Nanobody substitutions against an Oscillospiraceae carrier domain

The target is a carrier domain-containing protein from Oscillospiraceae, and the sequence used here may be just one domain of it. Its site is a largely hydrophobic helical face bordered by a loop.

Target sequence: MIFKINYEKVIINTLKEIASDKNINKDTIILKDIYIDSMGWLQFLIKLEKKLKCTFEPDFLAKGKYETVEDLINGIKNYVNSK

Starting nanobody, 125 residues: QVQLVESGGGSVQAGGSLRLSCAASGRTISNYAMAWFRQAPGKERENVAVISEGGDSTYYAESVKGRFTISRDNAKNTVYLQMNSLKPEDTAVYYCAAFYFPFSRARGLGLRSYWGQGTQVTVSS

Predicted structure:
Amino acid sequence: MIFKINYEKVIINTLKEIASDKNINKDTIILKDIYIDSMGWLQFLIKLEKKLKCTFEPDFLAKGKYETVEDLINGIKNYVNSK
Amino acid sequence: QVQLVESGGGSVQAGGSLRLSCAASGRTISNYAMAWFRQAPGKERENVAVISEGGDSTYYAESVKGRFTISRDNAKNTVYLQMNSLKPEDTAVYYCAAFYFPFSRARGLGLRSYWGQGTQVTVSS
């Protein structure tokens, strides 16, 4: 039996939790439409590690490649699959 | 750039207490979320605690909740981790880290991090 993780659902739900009831979807522009401080983004990574059972390098988000939520989803998928 | 130096590590028997300090220099840490991480031999680094820029919000890993307290003194440019009721499972190198998220930047998500060299904590049974 193969277990498949829905990265989009997990990541969007985690963003909604941290940002508190945002109408967040894959087309959302992160720095324009999501208001999360530095602690919030760190909490996002911590929660994501638990949900995906994966450890992220602390500088993962520091790469600065994520404009939309879809970019973030794809970046996280690629990171997890490259481990 | 921010330079972080941890101190206060050492050896202690189970049930004991230690207080770690993280002295920052180069810049004030008032605009940084601060965190403690730890890494035990053969394991990946894990977050222990986080404190917000102003100190009004904190987060703790479940394994340390109720036993560890993170605090900050922005006037002294220092972060602390009070560790009580220590267990052998708490044995690790403990790292202080500073995180900055420049919301005013152009396109992209730009979380910056700065790390100390770590301090060893050893808890014997």
């Amino acid at each position: 039996m193969i277990f498949k993780i829905n990265y989009e659902k997990v990541i969007i739900n985690t963003l909604k939790e941290i940002a508190s009831d945002k109408n967040i979807n894959k087309d959302t522009i992160i720095l324009k439409d999501i208001y999360i401080d530095s602690m919030g983004w760190l909490q996002f990574l911590i929660k994501l590690e638990k949900k995906l059972k994966c450890t992220f390098e602390p500088d993962f988000l520091a790469k600065g490649k994520y404009e939309t939520v879809e970019d973030l989803i794809n970046g996280i998928k690629n990171y997890v699959n490259s481990k | 750039q921010v330079q972080l130096v941890e101190s206060g590590g050492g050896s202690v028997q189970a049930g004991g207490s230690l207080r770690l300090s993280c002295a920052a220099s180069g810049r004030t840490i008032s605009n940084y979320a601060m965190a403690w991480f730890r890494q035990a031999p053969g394991k990946e680094r894990e977050n222990v605690a986080v404190i917000s820029e102003g100190g009004d919000s904190t987060y703790y890993a479940e394994s340390v909740k109720g036993r560890f307290t993170i605090s900050r003194d922005n006037a002294k440019n220092t972060v602390y981790l009070q560790m009580n009721s220590l267990k052998p499972e708490d044995t690790a190198v403990y790292y202080c880290a500073a995180f900055y998220f420049p919301f005013s930047r152009a396109r992209g998500l730009g979380l910056r991090s700065y790390w100390g060299q770590g301090t060893q904590v050893t808890v014997s049974s």

Numbering runs sequentially along each chain and follows no antibody scheme. Every structure and every change in binding described here comes from prediction, with nothing measured in the lab.

At the start, the binder's CDR1 and CDR2 loops sit by target Ser38 and Met39, while CDR3 reaches target Trp41, Leu42, Leu61 and Tyr66. Each step applies substitutions to the binder's parent sequence, the best design up to that point.

Step 1. It would seem that F99V+L111F leaves predicted affinity about where it was. In CDR3, Val99 keeps the contact Phe99 made with target Leu42, and Phe111 extends beyond target Leu61 to Trp41 and Leu45. Binder Tyr59, however, loses its hold on target Ile46 and Lys50, so gains and losses may cancel. The parent sequence stays.

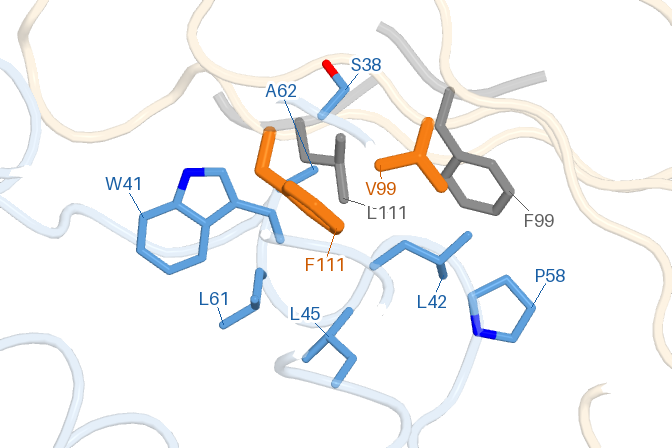
F99V+L111F near target Trp41, Leu42, Leu45 and Leu61, with old side chains gray, new ones orange and target residues blue. In every panel, a dashed line is a polar contact in that particular model; the discussion ignores those that don't recur across predictions.

Step 2. With F101V on the binder, predicted affinity roughly matches the parent sequence, which is retained. The smaller CDR3 side chain no longer reaches target Leu31, but it still packs against Ser38 and Trp41 and keeps the backbone hydrogen bond to Ser38. In this setting the ring appears dispensable.

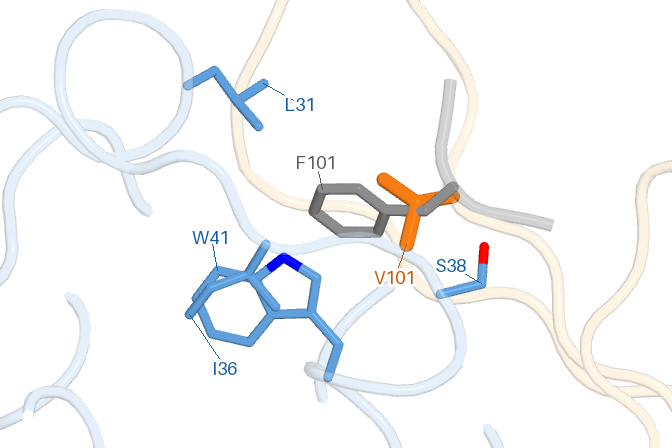
F101V beside target Leu31, Ser38 and Trp41.

Step 3. Next to the parent sequence, the G108P variant is predicted to bind about equally well, and it is set aside. Gly108 in CDR3 only grazes target Leu31 and Tyr66. Proline restricts the backbone, but the variant cannot be placed reliably, so contacts offer no explanation.

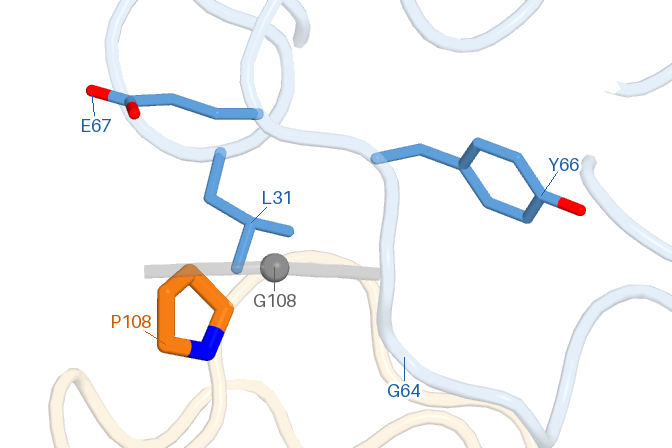
G108P laid onto the earlier design's pose, near target Leu31 and Tyr66.

Step 4. For G108A, the prediction is a neutral change, leaving the parent sequence in place. Alanine adds a methyl group yet merely brushes target Leu31. Like glycine, it seems to contribute little from this position at the edge of the interface.

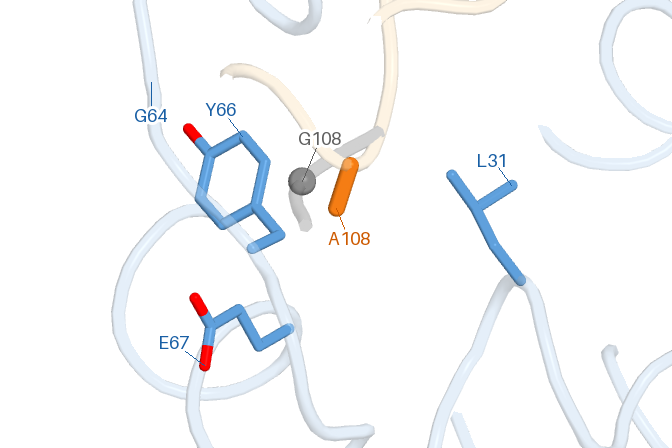
G108A with target Leu31, Gly64 and Tyr66.

Step 5. T58V+F99T+G108V appears to lower predicted affinity and is dropped. Binder Thr58 in CDR2 and Gly108 had only marginal contacts, whereas Phe99 packed against target Leu42. A small polar threonine may suit that leucine poorly, but with three substitutions and no dependable pose, the cause is unresolved.

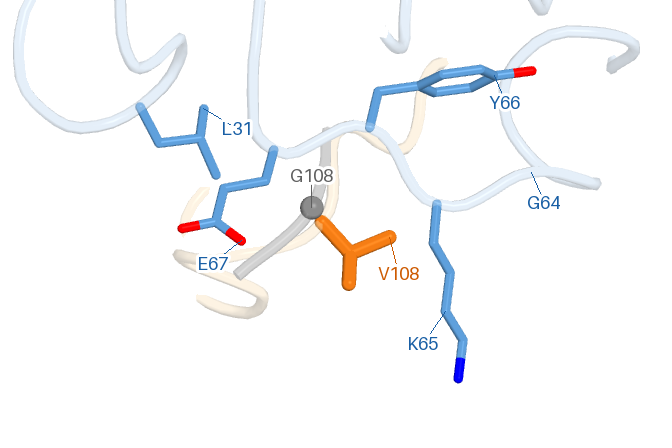
G108V near target Leu31, Lys65 and Tyr66.

Step 6. With F103Y on the binder, predicted affinity rises, and this becomes the parent sequence. Phe103 in CDR3 hardly reached target Leu31; tyrosine packs against Leu31 and Trp41 and hydrogen bonds to the latter. Binder Phe101 also gains target Leu42 and Leu45, and framework Arg45 forms a salt bridge with target Glu49. The benefit may therefore reflect better overall seating as much as the hydroxyl itself.

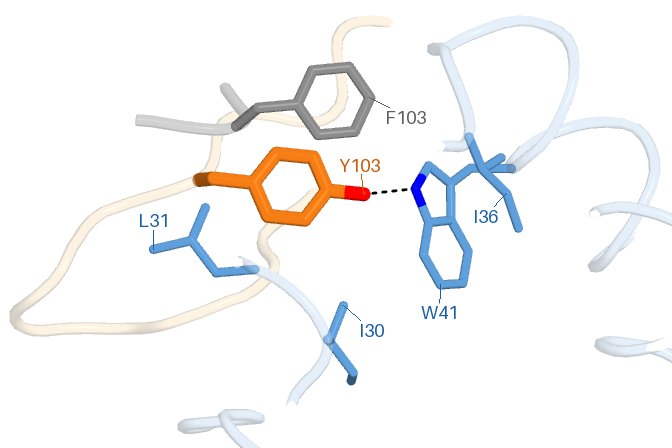
F103Y by target Leu31 and Trp41, with the old binder laid onto the new pose.

Step 7. Compared with the parent sequence, V50Y+Y100Q+S104L is predicted to bind far worse and is discarded. Val50 in CDR2 fitted against target Met39 and Leu42, while binder Tyr100 and Ser104 were peripheral. A bulky tyrosine could crowd the helix at position 50, though no reliable pose or single substitution confirms this.

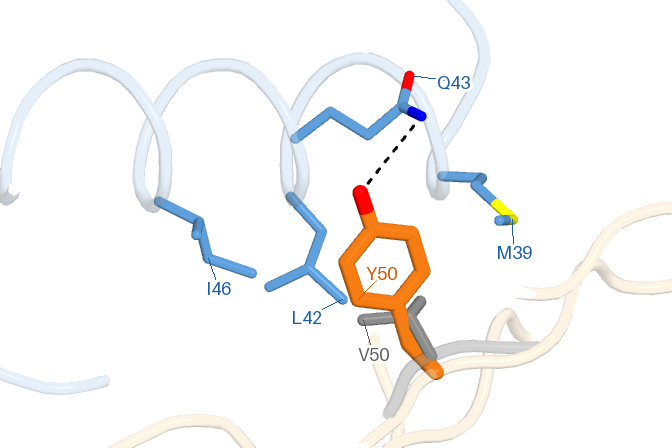
V50Y facing target Met39, Leu42, Gln43 and Ile46.

Step 8. Y103P+L109E amounts to a predicted setback and is not kept. Both original CDR3 residues packed against target Trp41, and Leu109 also made a backbone hydrogen bond with target Tyr66. Neither replacement holds a steady contact. Losing a ring and bringing a charge toward a hydrophobic patch are both plausible costs.

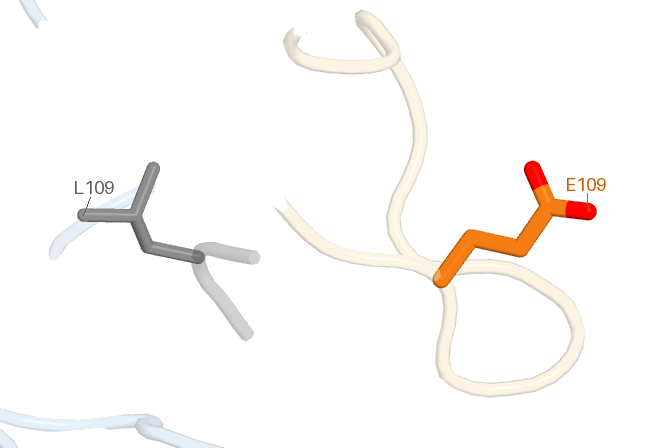
L109E, with the old binder laid onto the new pose and no target residue close enough to draw.

Step 9. S57T+F101Y+R107L seems to leave predicted affinity lower, so the parent sequence stands. Previously, binder Ser57 touched target Met39, Phe101 lay against target Trp41, Leu42 and Leu45, and Arg107 hydrogen bonded to the backbone of target Ala62 and Tyr66. The variant's pose is uncertain. A hydroxyl among hydrophobic residues or the loss of arginine might be responsible.

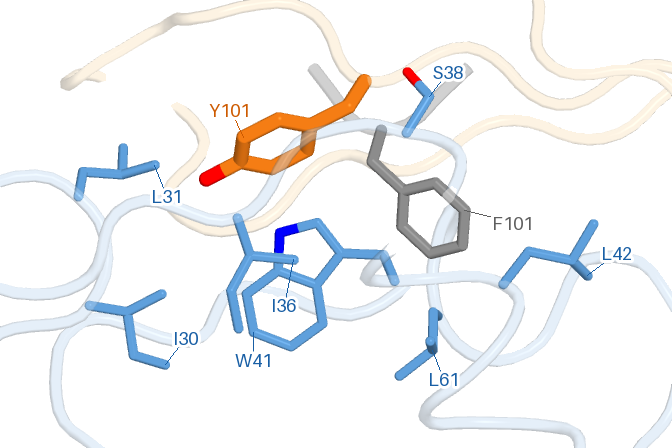
F101Y among target Ser38, Trp41, Leu42 and Leu61.

Step 10. With A33F+E53Y on the binder, predicted affinity falls sharply, and the pair is rejected. Ala33 in CDR1 packed against target Ser38, to which Glu53 in CDR2 hydrogen bonded despite the nearby like charge of target Asp37. Two aromatic rings may be too much for this corner, although no trustworthy pose is available to show it.

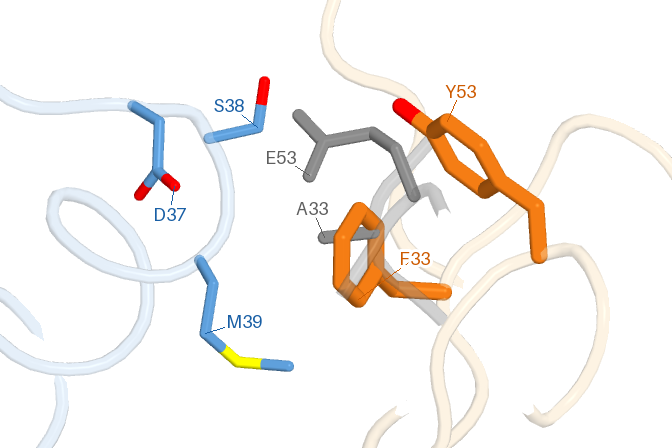
A33F+E53Y beside target Asp37, Ser38 and Met39.

Step 11. Against the parent sequence, A106S is expected to bind about as well and is not adopted. Ala106 in CDR3 just skimmed target Lys65, and serine now makes a backbone hydrogen bond with it. The salt bridge from binder Arg45 to target Glu49 disappears, perhaps offsetting the gain.

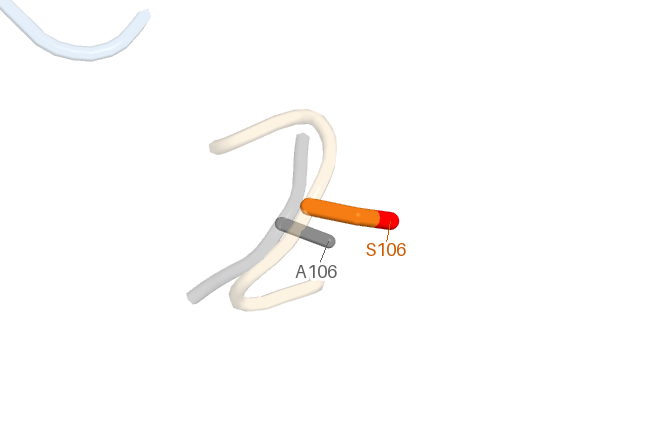
A106S, with no target residue near enough to be drawn.

Step 12. A33L comes out as a predicted improvement and joins the parent sequence. Alanine reached only target Ser38, whereas leucine also packs against Met39, whose flexible hydrophobic side chain is a natural partner. The unfavorable approach of binder Glu53 to target Asp37 also goes away. Together these seem to outweigh lost contacts at binder Glu44 and Ser52.

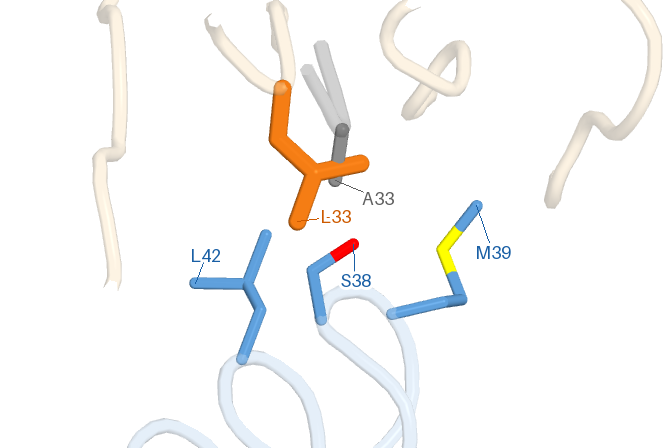
A33L with target Ser38, Met39 and Leu42.

Step 13. L111V appears to reduce predicted affinity and is left behind. In the parent sequence, Leu111 lightly touches target Leu45, Phe60, Leu61 and Ala62, while the shorter valine packs against Leu61 alone. Reach across several hydrophobic residues may matter more than one closer contact, consistent with phenylalanine being tolerated in step 1.

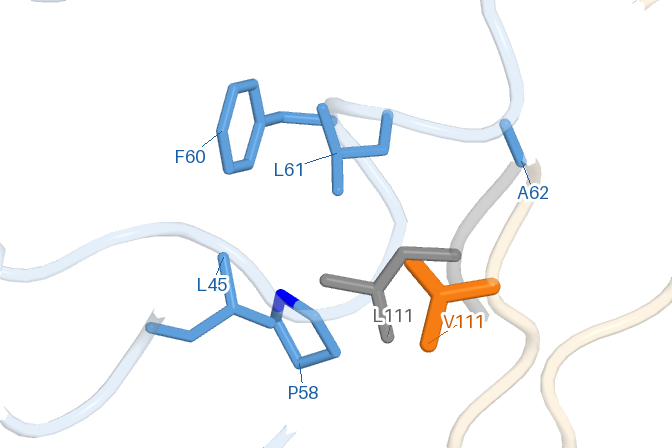
L111V near target Leu45, Phe60, Leu61 and Ala62.

Step 14. With F101V+Y103F+R107T on the binder, predicted affinity decreases, and the parent sequence is unchanged. Phe103 adds target Trp41 to the Leu31 contact that tyrosine had. However, Val101 gives up target Leu42 and Leu45, and Thr107 loses arginine's hydrogen bonds to target Ala62 and Tyr66. Either loss could account for the decline.

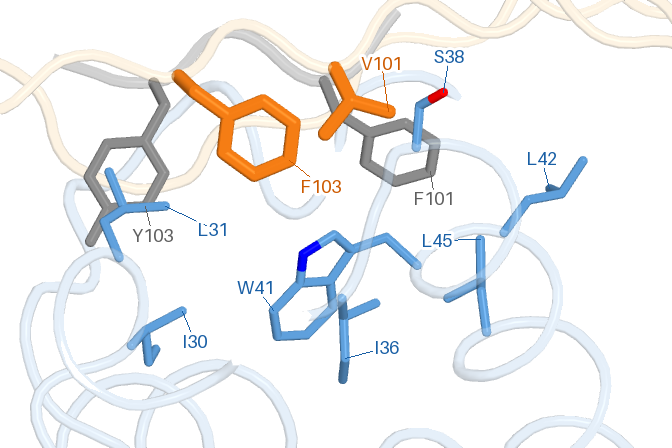
F101V+Y103F with target Leu31, Trp41, Leu42 and Leu45.

Step 15. Next to the parent sequence, Y59K+Y103F is predicted to bind better, and both substitutions are carried forward. Lys59 in CDR2 packs against target Gln43, as tyrosine did. Binder Tyr103 had by now lost its hydrogen bond to target Trp41, and phenylalanine restores packing there. Binder Leu109 also reaches target Leu72. Neither substitution can be credited alone.

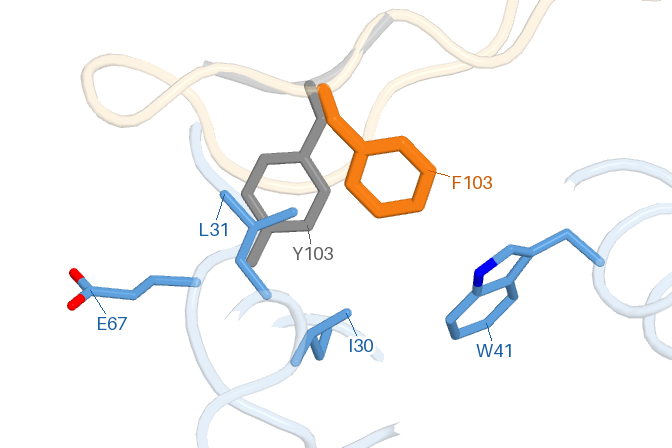
Y103F beside target Ile30, Leu31 and Trp41.

Step 16. For F101V, the prediction is a large setback, so the parent sequence keeps Phe101. Valine retains target Ser38 and Trp41 but loses Leu42 and Leu45. Binder Arg107 and Leu109 also lose contact with target Tyr66 and Leu72, respectively. In step 2 the ring was not packing on those two helix leucines, which may be why removing it cost so little then.

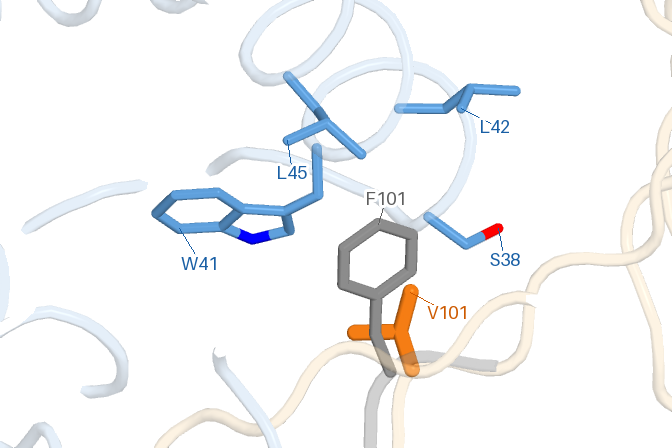
F101V facing target Ser38, Trp41, Leu42 and Leu45.

Step 17. F99L seems to leave predicted affinity much lower and is discarded. Leucine packs against target Leu42 just as phenylalanine does, and the only contact lost is between binder Leu109 and target Ile30. The contacts do not explain so large a drop, especially as valine was tolerated in the step 1 pair.

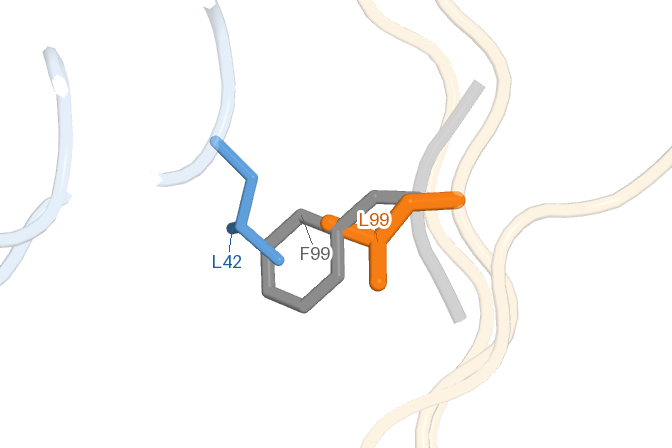
F99L next to target Leu42.

Step 18. With F101V+P102D+A106S on the binder, predicted affinity increases, making this the parent sequence. Val101 loses target Leu45 but holds Leu42, and Asp102, like proline, has no stable target contact. Ser106 makes a backbone hydrogen bond with target Gly64. Binder Phe103 gains target Tyr66, while Arg105 replaces Arg107 in bonding to that residue's backbone and also packs against target Glu67. Since F101V alone fared badly in the same background, one or both companions probably let CDR3 settle differently.

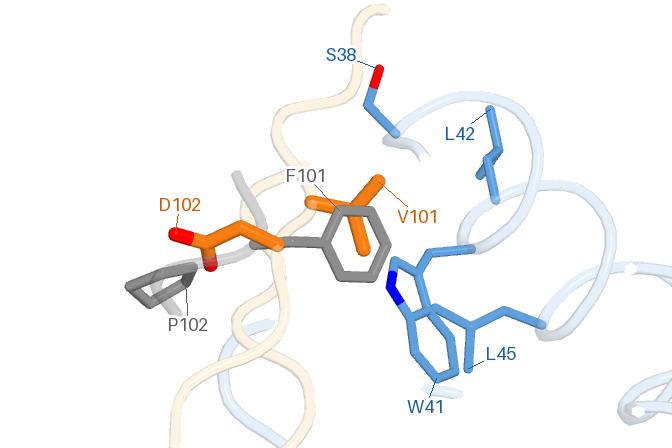
F101V+P102D with target Ser38, Trp41, Leu42 and Leu45.

Step 19. Relative to the parent sequence, F103Y+R105L+S106A is predicted to bind far worse and is not kept. The pose shifts, and Tyr103 trades target Ile30 and Tyr66 for contacts around Asp37 and Ser38. Leu105 loses arginine's salt bridge to target Glu67 and its backbone bond to Tyr66, and Ala106 loses the bond to target Gly64. Weaker anchoring to the target's loop is a likely cause, though the three effects cannot be separated.

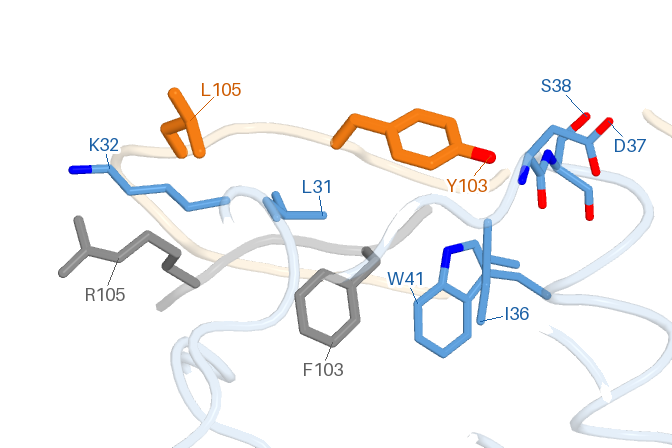
F103Y+R105L near target Leu31, Asp37, Ser38 and Trp41, with the old binder laid onto the new pose.

The best design overall is that of step 18, which differs from the start by A33L+Y59K+F101V+P102D+A106S. It is predicted to bind far better than the starting nanobody, and its interface is modelled with confidence.

Final sequence: QVQLVESGGGSVQAGGSLRLSCAASGRTISNYLMAWFRQAPGKERENVAVISEGGDSTKYAESVKGRFTISRDNAKNTVYLQMNSLKPEDTAVYYCAAFYVDFSRSRGLGLRSYWGQGTQVTVSS

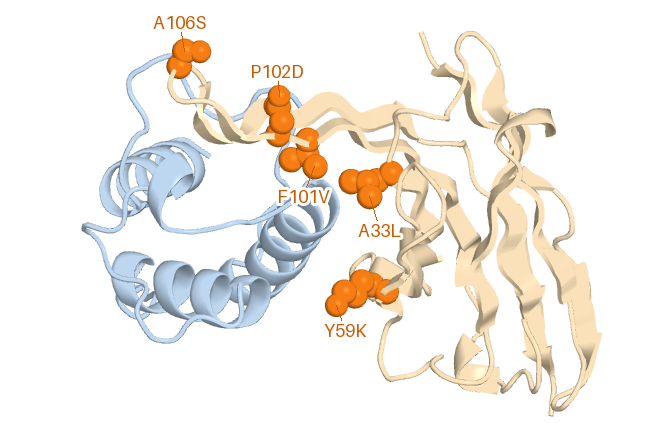
The whole final complex, with the target pale blue, the binder pale orange and side chains that differ from the start as orange spheres.

For this target, the predictions favor hydrophobic side chains of fitting size along the helix. Binder Leu33 and Val50 cover target Met39 and Leu42, Phe99 meets Leu42, and an aromatic ring at binder position 103 lies against target Leu31 and Trp41. Binder Leu109 and Leu111 cover the patch around target Leu45 and Phe60. Position 101 needs a hydrophobic residue whose size depends on its neighbors, with valine favored only alongside Asp102 and Ser106.

At the target's loop, the predictions favor polar anchors: salt bridges from binder Arg105 to target Glu67 and from Arg107 to target Asp59, with backbone hydrogen bonds to target Asp59, Gly64 and Tyr66.

They disfavor leucine at binder position 99 and valine at 111. On weaker evidence from combined substitutions, they also argue against aromatic bulk at 33, 50 and 53, a negative charge at 109, and removing either arginine. Because one substitution can behave differently as the parent sequence changes, each preference is best rechecked in its new surroundings.